# Mutating a minibinder against the methyltransferase RsmD

The target, 16S rRNA (guanine(966)-N(2))-methyltransferase RsmD from Eubacteriales: MRIIAGRSKGRILESIKGRNTRPTSDKVKEALFNIIQGRIPESIVLDIFAGTGNLGLESLSRGANRAIFIDNDIKAVKTIKRNCYNLGYEKQSEIYRNDAARGLTELSKRDILFDIIFMDPPYGRGYEEPLLQLIYDLNILHNDGIIVIEHDSKTVLPIRIAGLYCYDSRKYGGTGVSFYRKE

The starting 93-residue minibinder: HRRRRPRSASSRAALLFLRALARLAEEASEDDEDSDDRRTRSVMNELARAYREARFSPKVALSYLSVFFRESDISPAARASILRRVADFFSRN

In silico complex, binder last:
């Protein structure tokens, strides 16, 4: 898994030891960043279920201002910290070990609005719709911000949930990527 | 063009409910039996008040319970105990 573009182009991200998950392909990551590229410069980014920090770190490489990372797995948190250190993004990064719903709620206590929220939850667990609803109700998404959610391509997500609207959806083999914004 | 949305009274009540849920989930993931009863009872009272003020539909409230109390995050026994306590509070409204 590597950074595709920007300041850290070509740098290799460390993987999480003992985790037998399919990595996001370079093709899928390149495609989703092509769709959102105009939103990345100077953005404030949230990476939920961050894993290695792949999406948040790609955003920083492409000119995002700050990235906040949440994962409940201590091995993932340690890996994100190492990747941020190795790439020189420590000052632009906040890394929290927490469950997604609790972490989102803690962030709602701060005076911060996100331009881009990435979610890559475990497939088949029913995280997608409740977390979309929660992000909207917590009012942590900037009015012009977007949510990018990776999901099983077999999962059908609603075109509308709460005040969010799915404005784009792509399929890359077994992986679906859906893009939400406030109506 | 960036615009901060003003908070309504309904939005504030929803935030209080969600914050009480987050505290309850944090309490459920702790294994300290000695402090569990008093802290849990305080958080449950907070949740009940917040639920009444937030006026979430039961469907939305249950949806939130599903993501705050995931099996991967707390033991099945703790999850069942907390969900039963929350259901008792919902039935009183």
């Amino acid at each position: 898994m590597r950074i595709i573009a920007g300041r850290s182009k070509g740098r290799i991200l460390e993987s999480i030891k003992g985790r037998n998950t399919r990595p996001t392909s370079d093709k899928v990551k390149e495609a989703l960043f092509n769709i959102i590229q105009g939103r990345i410069p100077e953005s404030i980014v949230l990476d939920i279920f961050a894993g290695t920090g792949n999406l948040g770190l790609e955003s920083l490489s492409r000119g995002a201002n700050r990235a906040i990372f949440i994962d409940n797995d201590i091995k993932a948190v340690k890996t994100i910290k190492r990747n941020c250190y190795n790439l020189g993004y420590e000052k632009q990064s906040e890394i929290y070990r927490n469950d997604a719903a609790r972490g989102l709620t803690e962030l709602s206590k701060r005076d911060i609005l996100f331009d881009i929220i990435f979610m890559d939850p475990p497939y088949g667990r029913g995280y997608e719709e409740p977390l979309l609803q929660l992000i909207y109700d917590l009012n942590i998404l900037h009015n012009d911000g977007i949510i990018v959610i990776e999901h099983d391509s077999k999962t059908v997500l609603p075109i509308r949930i709460a005040g969010l609207y799915c404005y784009d959806s792509r399929k890359y083999g077994g992986t679906g990527v859906s893009f939400y914004r406030k109506e | 063009h960036r615009r901060r949305r003003p908070r309504s009274a309904s939005s504030r009540a929803a935030l209080l409910f969600l914050r009480a849920l987050a505290r309850l989930a944090e309490e459920a993931s702790e294994d300290d039996e000695d402090s569990d009863d008093r802290r849990t009872r305080s958080v449950m009272n907070e949740l009940a008040r917040a639920y009444r003020e937030a006026r979430f539909s039961p469907k939305v409230a249950l949806s939130y319970l599903s993501v705050f109390f995931r099996e991967s995050d707390i033991s099945p026994a703790a999850r069942a105990s907390i969900l039963r306590r929350v259901a008792d509070f919902f039935s009183r409204n």

Binder helices 1 and 3 lay across a mostly helical site, covering target A101, R102, T105 and the hydrophobic P130, L131, L134 and L138. The binder's arginine-rich N-terminal loop reached target D111 and D115.

All structures and binding outcomes here were computed predictions, not measurements. Each step mutated the working design, the best binder up to that point.

## Step 1: A to L at position 22, S to D at position 66

This variant was predicted to lower affinity sharply and was dropped. In helix 1, binder A22 had rested against target T105, while binder S66 had no stable partner. No reliable complex emerged. Leucine may have crowded a tight spot, although the aspartate could also have contributed.

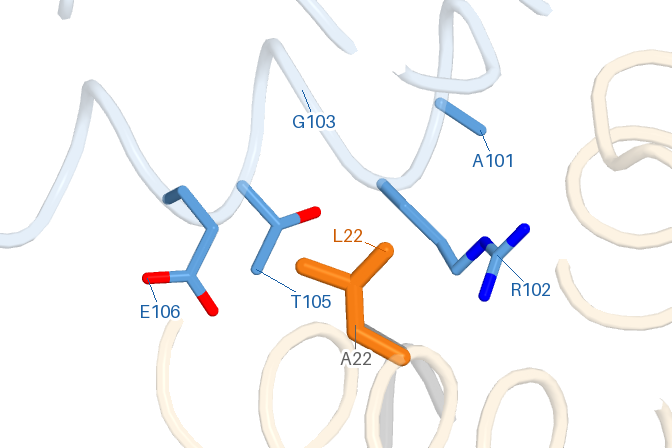
A to L at position 22, overlaid on the earlier pose, with the old side chain gray, the new one orange and target residues including R102 and T105 blue. Here and below, any dashes link polar atoms that lie close in one sampled model; the discussion ignores those that don't recur across predictions.

## Step 2: R to H at position 4, F to H at position 56

Under these mutations, the modelled interaction was strongly disfavoured, and neither was kept. Binder R4 had formed a salt bridge with target D111, and binder F56 had grazed target D137. Mostly neutral histidine would replace that bridge poorly, but the variant's placement was too uncertain to confirm this.

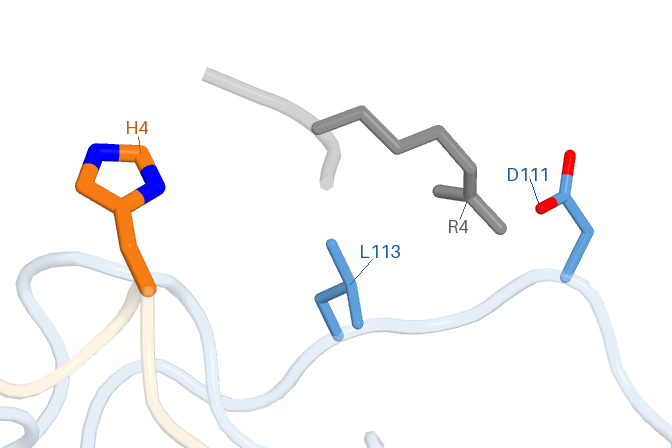
R to H at position 4, overlaid on the earlier pose near target D111 and L113.

## Step 3: A to V at position 22, S to H at position 63, S to Q at position 66

Binding was expected to be far poorer, so the working design stood. Binder A22 had touched target T105, binder S63 had skimmed target P130, and the variant found no dependable pose. A second larger residue at position 22 again suggested crowding, though position 66 had changed both times too.

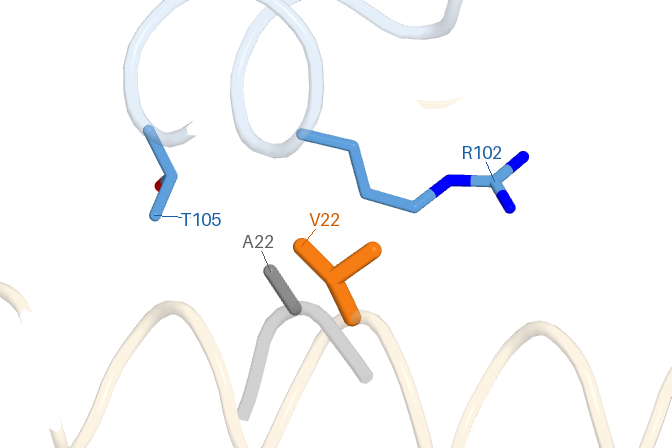
A to V at position 22, overlaid on the earlier pose beside target R102 and T105.

## Step 4: S to I at position 11

With this mutation, the binder was predicted to bind much less strongly, and serine stayed. Binder S11, in helix 1, had no lasting target contact, so the contacts did not explain why the complex became uncertain.

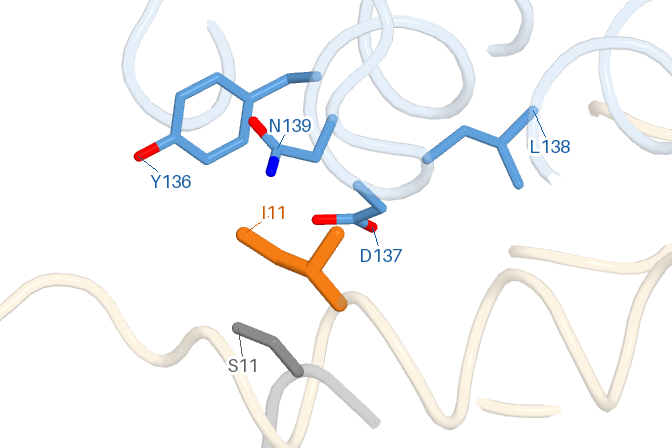
S to I at position 11, overlaid on the earlier pose near target Y136 to N139.

## Step 5: Y to H at position 64

Predicted binding deteriorated severely, and the mutation was discarded. In helix 3, binder Y64 had lain against target Q133 and L134, hydrogen bonding to the Q133 backbone and to D137. Histidine gave no trustworthy pose, plausibly because its shorter side chain could not span those partners.

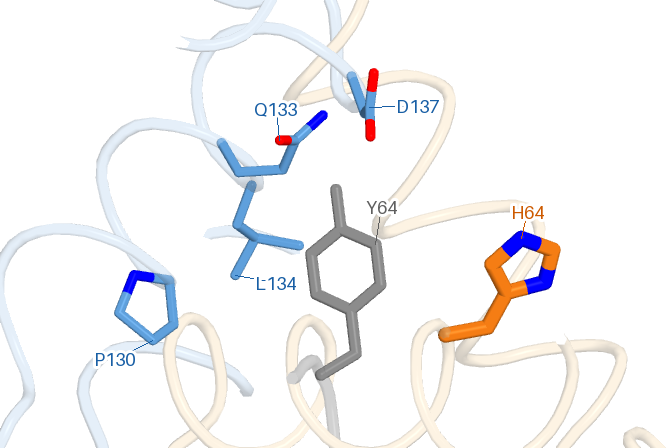
Y to H at position 64, overlaid on the earlier pose beside target Q133, L134 and D137.

## Step 6: E to L at position 71

This variant was computed to be affinity-enhancing and became the working design. Binder E71 had lacked a steady partner, whereas leucine settled against target F49, P122 and Y127, probably extending helix 3's hydrophobic contact. Binder S63 also engaged target P130, while binder R70 lost its contacts with target R125 and Y127.

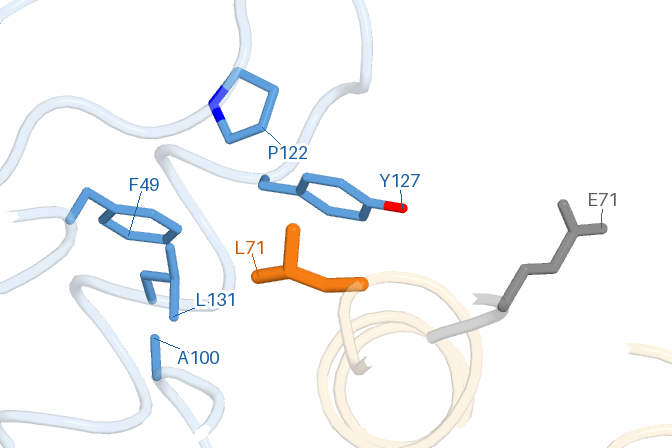
E to L at position 71 near target F49, P122 and Y127, with the old binder overlaid on the new pose.

## Step 7: R to L at position 4, L to W at position 71

The predicted interaction was heavily disfavoured, and both mutations were dropped. Binder R4 had by then been hydrogen bonding to the backbone of target S108, R110 and I112, which a leucine side chain cannot do. Tryptophan may also have been too bulky beside target F49 and Y127. With no credible pose, the cause stayed unresolved.

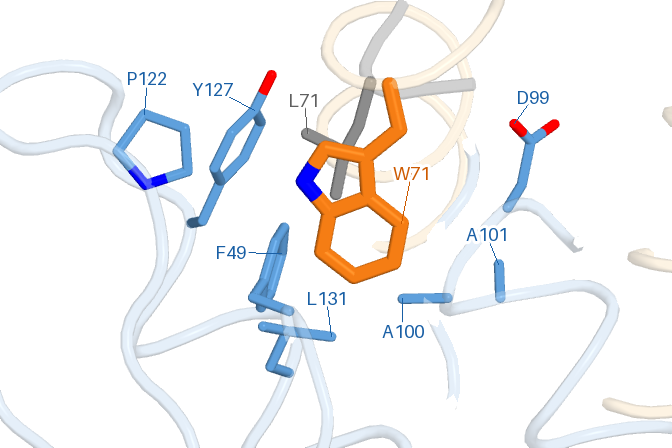
L to W at position 71 beside target F49, P122 and Y127.

## Step 8: A to S at position 22, V to L at position 67

Binding was expected to be better, and both mutations were carried forward. Binder S22 stayed against target T105, consistent with a small residue fitting there. Binder L67 kept valine's contacts with target A101, P130 and L131 and added Y127, although binder A25 eased away from target R102. Leucine's longer reach may have helped, but it was not tested alone.

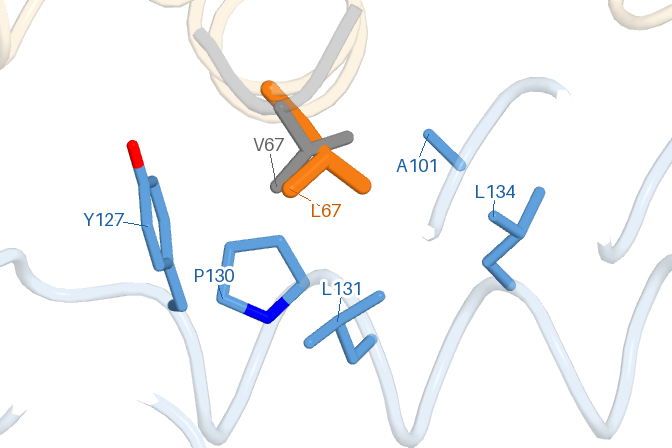
V to L at position 67 among target A101, Y127, P130 and L131.

## Step 9: L to R at position 16, A to I at position 25, D to S at position 36

So mutated, the binder was predicted to bind more strongly, and all three changes entered the working design. Binder I25 leaned on target R102, which alanine had only brushed, and binder R19 gained a hydrogen bond to target S108. Positions 16 and 36 made no steady contact before or after, leaving isoleucine a plausible but unproven contributor.

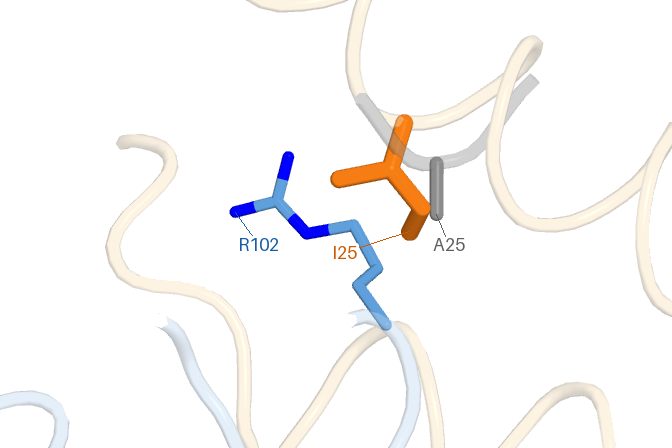
A to I at position 25 beside target R102.

## Step 10: L to K at position 15, F to M at position 17

Modelled binding deteriorated greatly, and the pair was rejected. Binder L15 had covered target L138, while binder F17 had no regular partner. No convincing complex formed, perhaps because lysine brought a charge onto a hydrophobic surface.

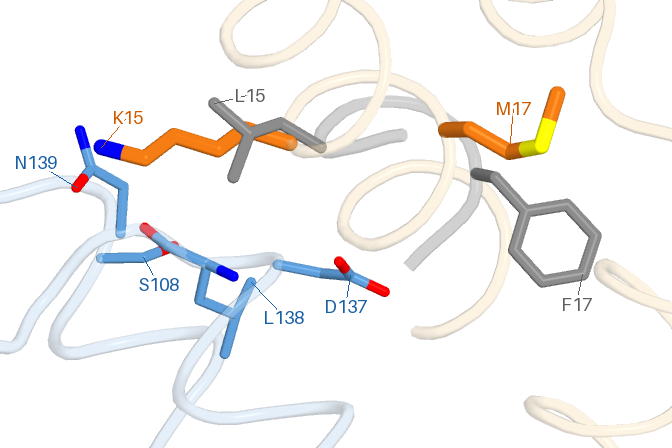
L to K at position 15 and F to M at position 17, with target S108 and L138.

## Step 11: L to A at position 18, Y to H at position 64, R to K at position 70

This variant was predicted to be strongly affinity-lowering and was set aside. Binder L18 had contacted target L134 and L138, and binder R70 had regained target Y127 and the R125 backbone. Histidine at position 64 had already undone the pose alone, so the same result here said little about the other two mutations.

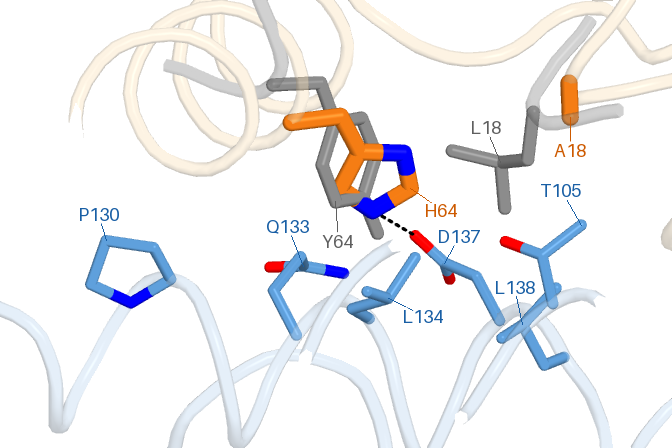
Y to H at position 64 and L to A at position 18, with target Q133, L134, D137 and L138.

## Step 12: R to A at position 19

The computed interaction was disfavoured, so arginine stayed. Binder R19 had stretched along target T105 and K109 and hydrogen bonded to S108, whereas alanine scarcely reached T105. Binder R7 picked up a bond to the target S108 backbone, apparently too little to offset the lost packing.

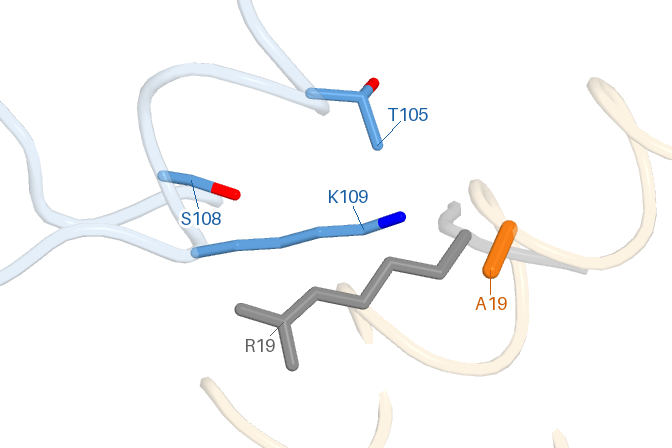
R to A at position 19 near target T105, S108 and K109.

## Step 13: L to Y at position 18, F to K at position 56, R to Q at position 70

Binding was expected to be far poorer, and nothing was retained. Tyrosine may have overfilled binder L18's space against target L134 and L138, or glutamine may have missed binder R70's contacts with target R125 and Y127. Position 56 had been marginal, and no reliable pose remained to distinguish these explanations.

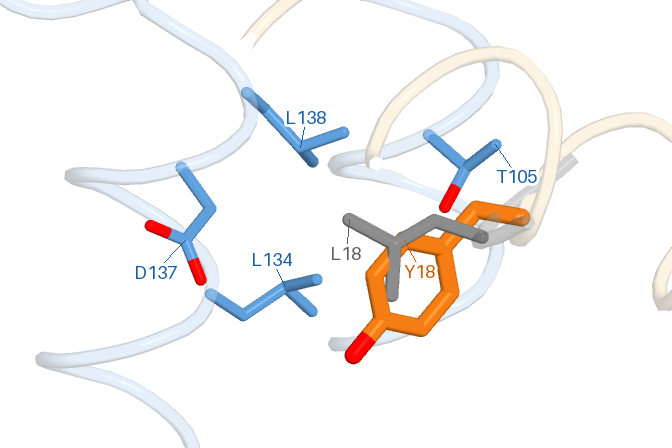
L to Y at position 18 beside target L134 and L138.

## Step 14: R to K at position 2, E to Q at position 26

This binder was predicted to bind about as strongly, leaving the working design unchanged. Binder K2 preserved the salt bridge to target D115 and contact with H142, but lost target I44 and the L113 backbone. Binder Q26 removed a like charge near target E106 and hydrogen bonded to R102. Gains and losses may have cancelled.

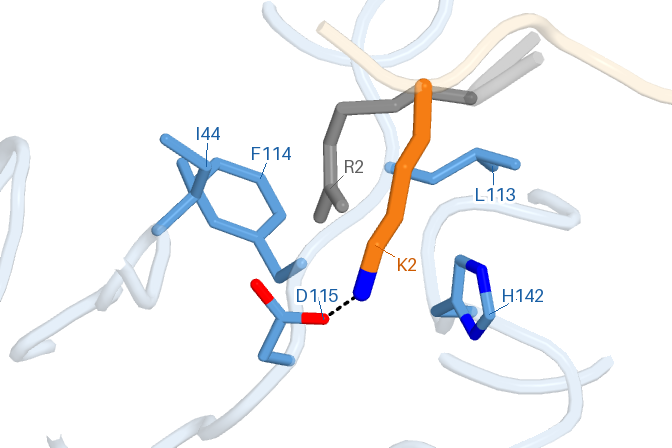
R to K at position 2 among target I44, L113, D115 and H142.

## Step 15: R to K at position 19, F to D at position 68

Predicted binding deteriorated steeply, and both mutations were discarded. Binder F68 had nestled against target A101, R102 and L134, and the variant could not be placed reliably. Burying aspartate there was probably costly, although lysine may also have weakened position 19's contacts.

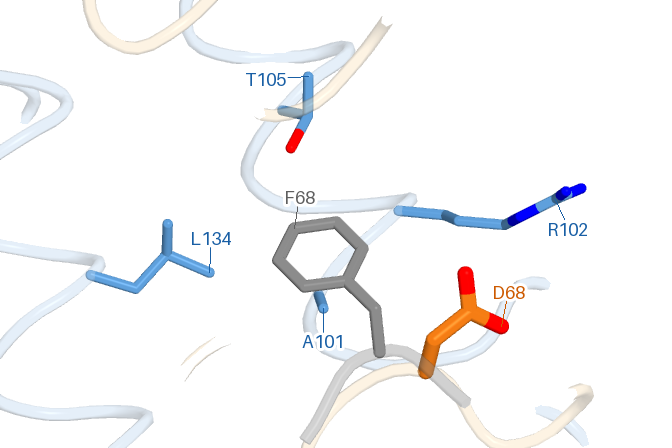
F to D at position 68 near target A101, R102 and L134.

## Step 16: R to Q at position 19

This variant was computed to be roughly affinity-preserving and was not adopted. Binder Q19 still lay along target T105 and K109 without bonding to S108, suggesting that packing mattered more than charge here. Elsewhere, binder E26 gained a salt bridge to target R102, and binder L15 lost target L138.

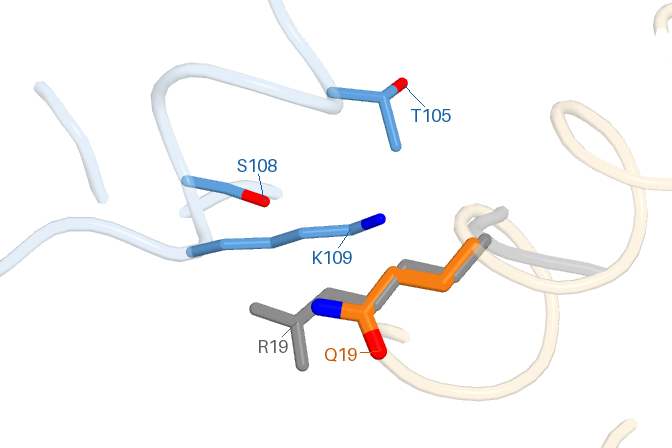
R to Q at position 19 beside target T105, S108 and K109.

## Step 17: R to H at position 2, I to W at position 25, S to T at position 63

The modelled interaction was disfavoured, and the working design stood. Binder H2 held target H142 but lost the D115 salt bridge, and binder W25 hardly met target R102. Binder T63 engaged target P130, yet binder L67 and F68 lost target Y127 and L134, respectively. Any of these losses could have contributed.

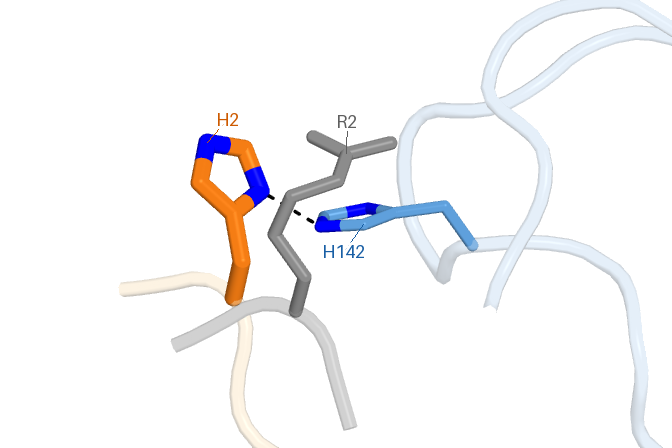
R to H at position 2 near target H142, with the old binder overlaid on the new pose.

## The final design

The best design combined the mutations of steps 6, 8 and 9 and was predicted to bind far better than the start, with a confidently modelled interface.

Its sequence: HRRRRPRSASSRAALRFLRALSRLIEEASEDDEDSSDRRTRSVMNELARAYREARFSPKVALSYLSLFFRLSDISPAARASILRRVADFFSRN

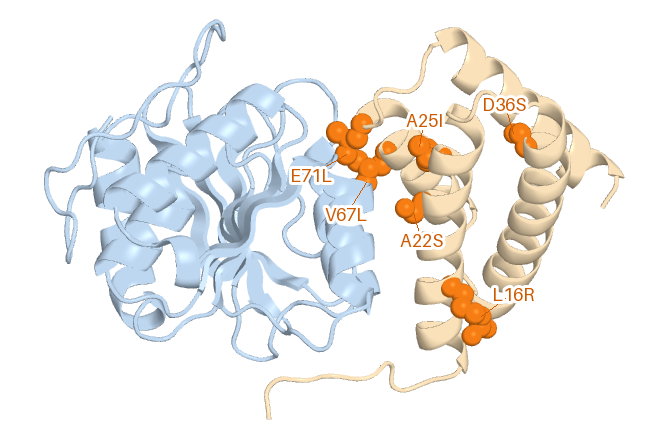
The final complex, with the target pale blue, the binder pale orange and the mutated side chains as orange spheres.

## What the target wanted from a binder

The predictions favoured a hydrophobic face across two helices. On helix 3, binder L67, F68 and L71 covered target F49, A101, Y127, P130, L131 and L134, while binder Y64 combined packing with a hydrogen bond to target D137. On helix 1, binder L15 and L18 covered target L138, and binder I25 met target R102.

Around that face, they favoured a small residue at binder position 22, a long polar one such as arginine or glutamine at 19, and a positive charge at 2, facing target D115. Single mutations supported the preferences at 19, 64 and 71; the rest were inferred from combined changes.

The predictions argued against histidine at 64, alanine at 19 and isoleucine at 11 and, less directly, against charges at 15 or 68 and oversized side chains at 18, 22, 25 or 71.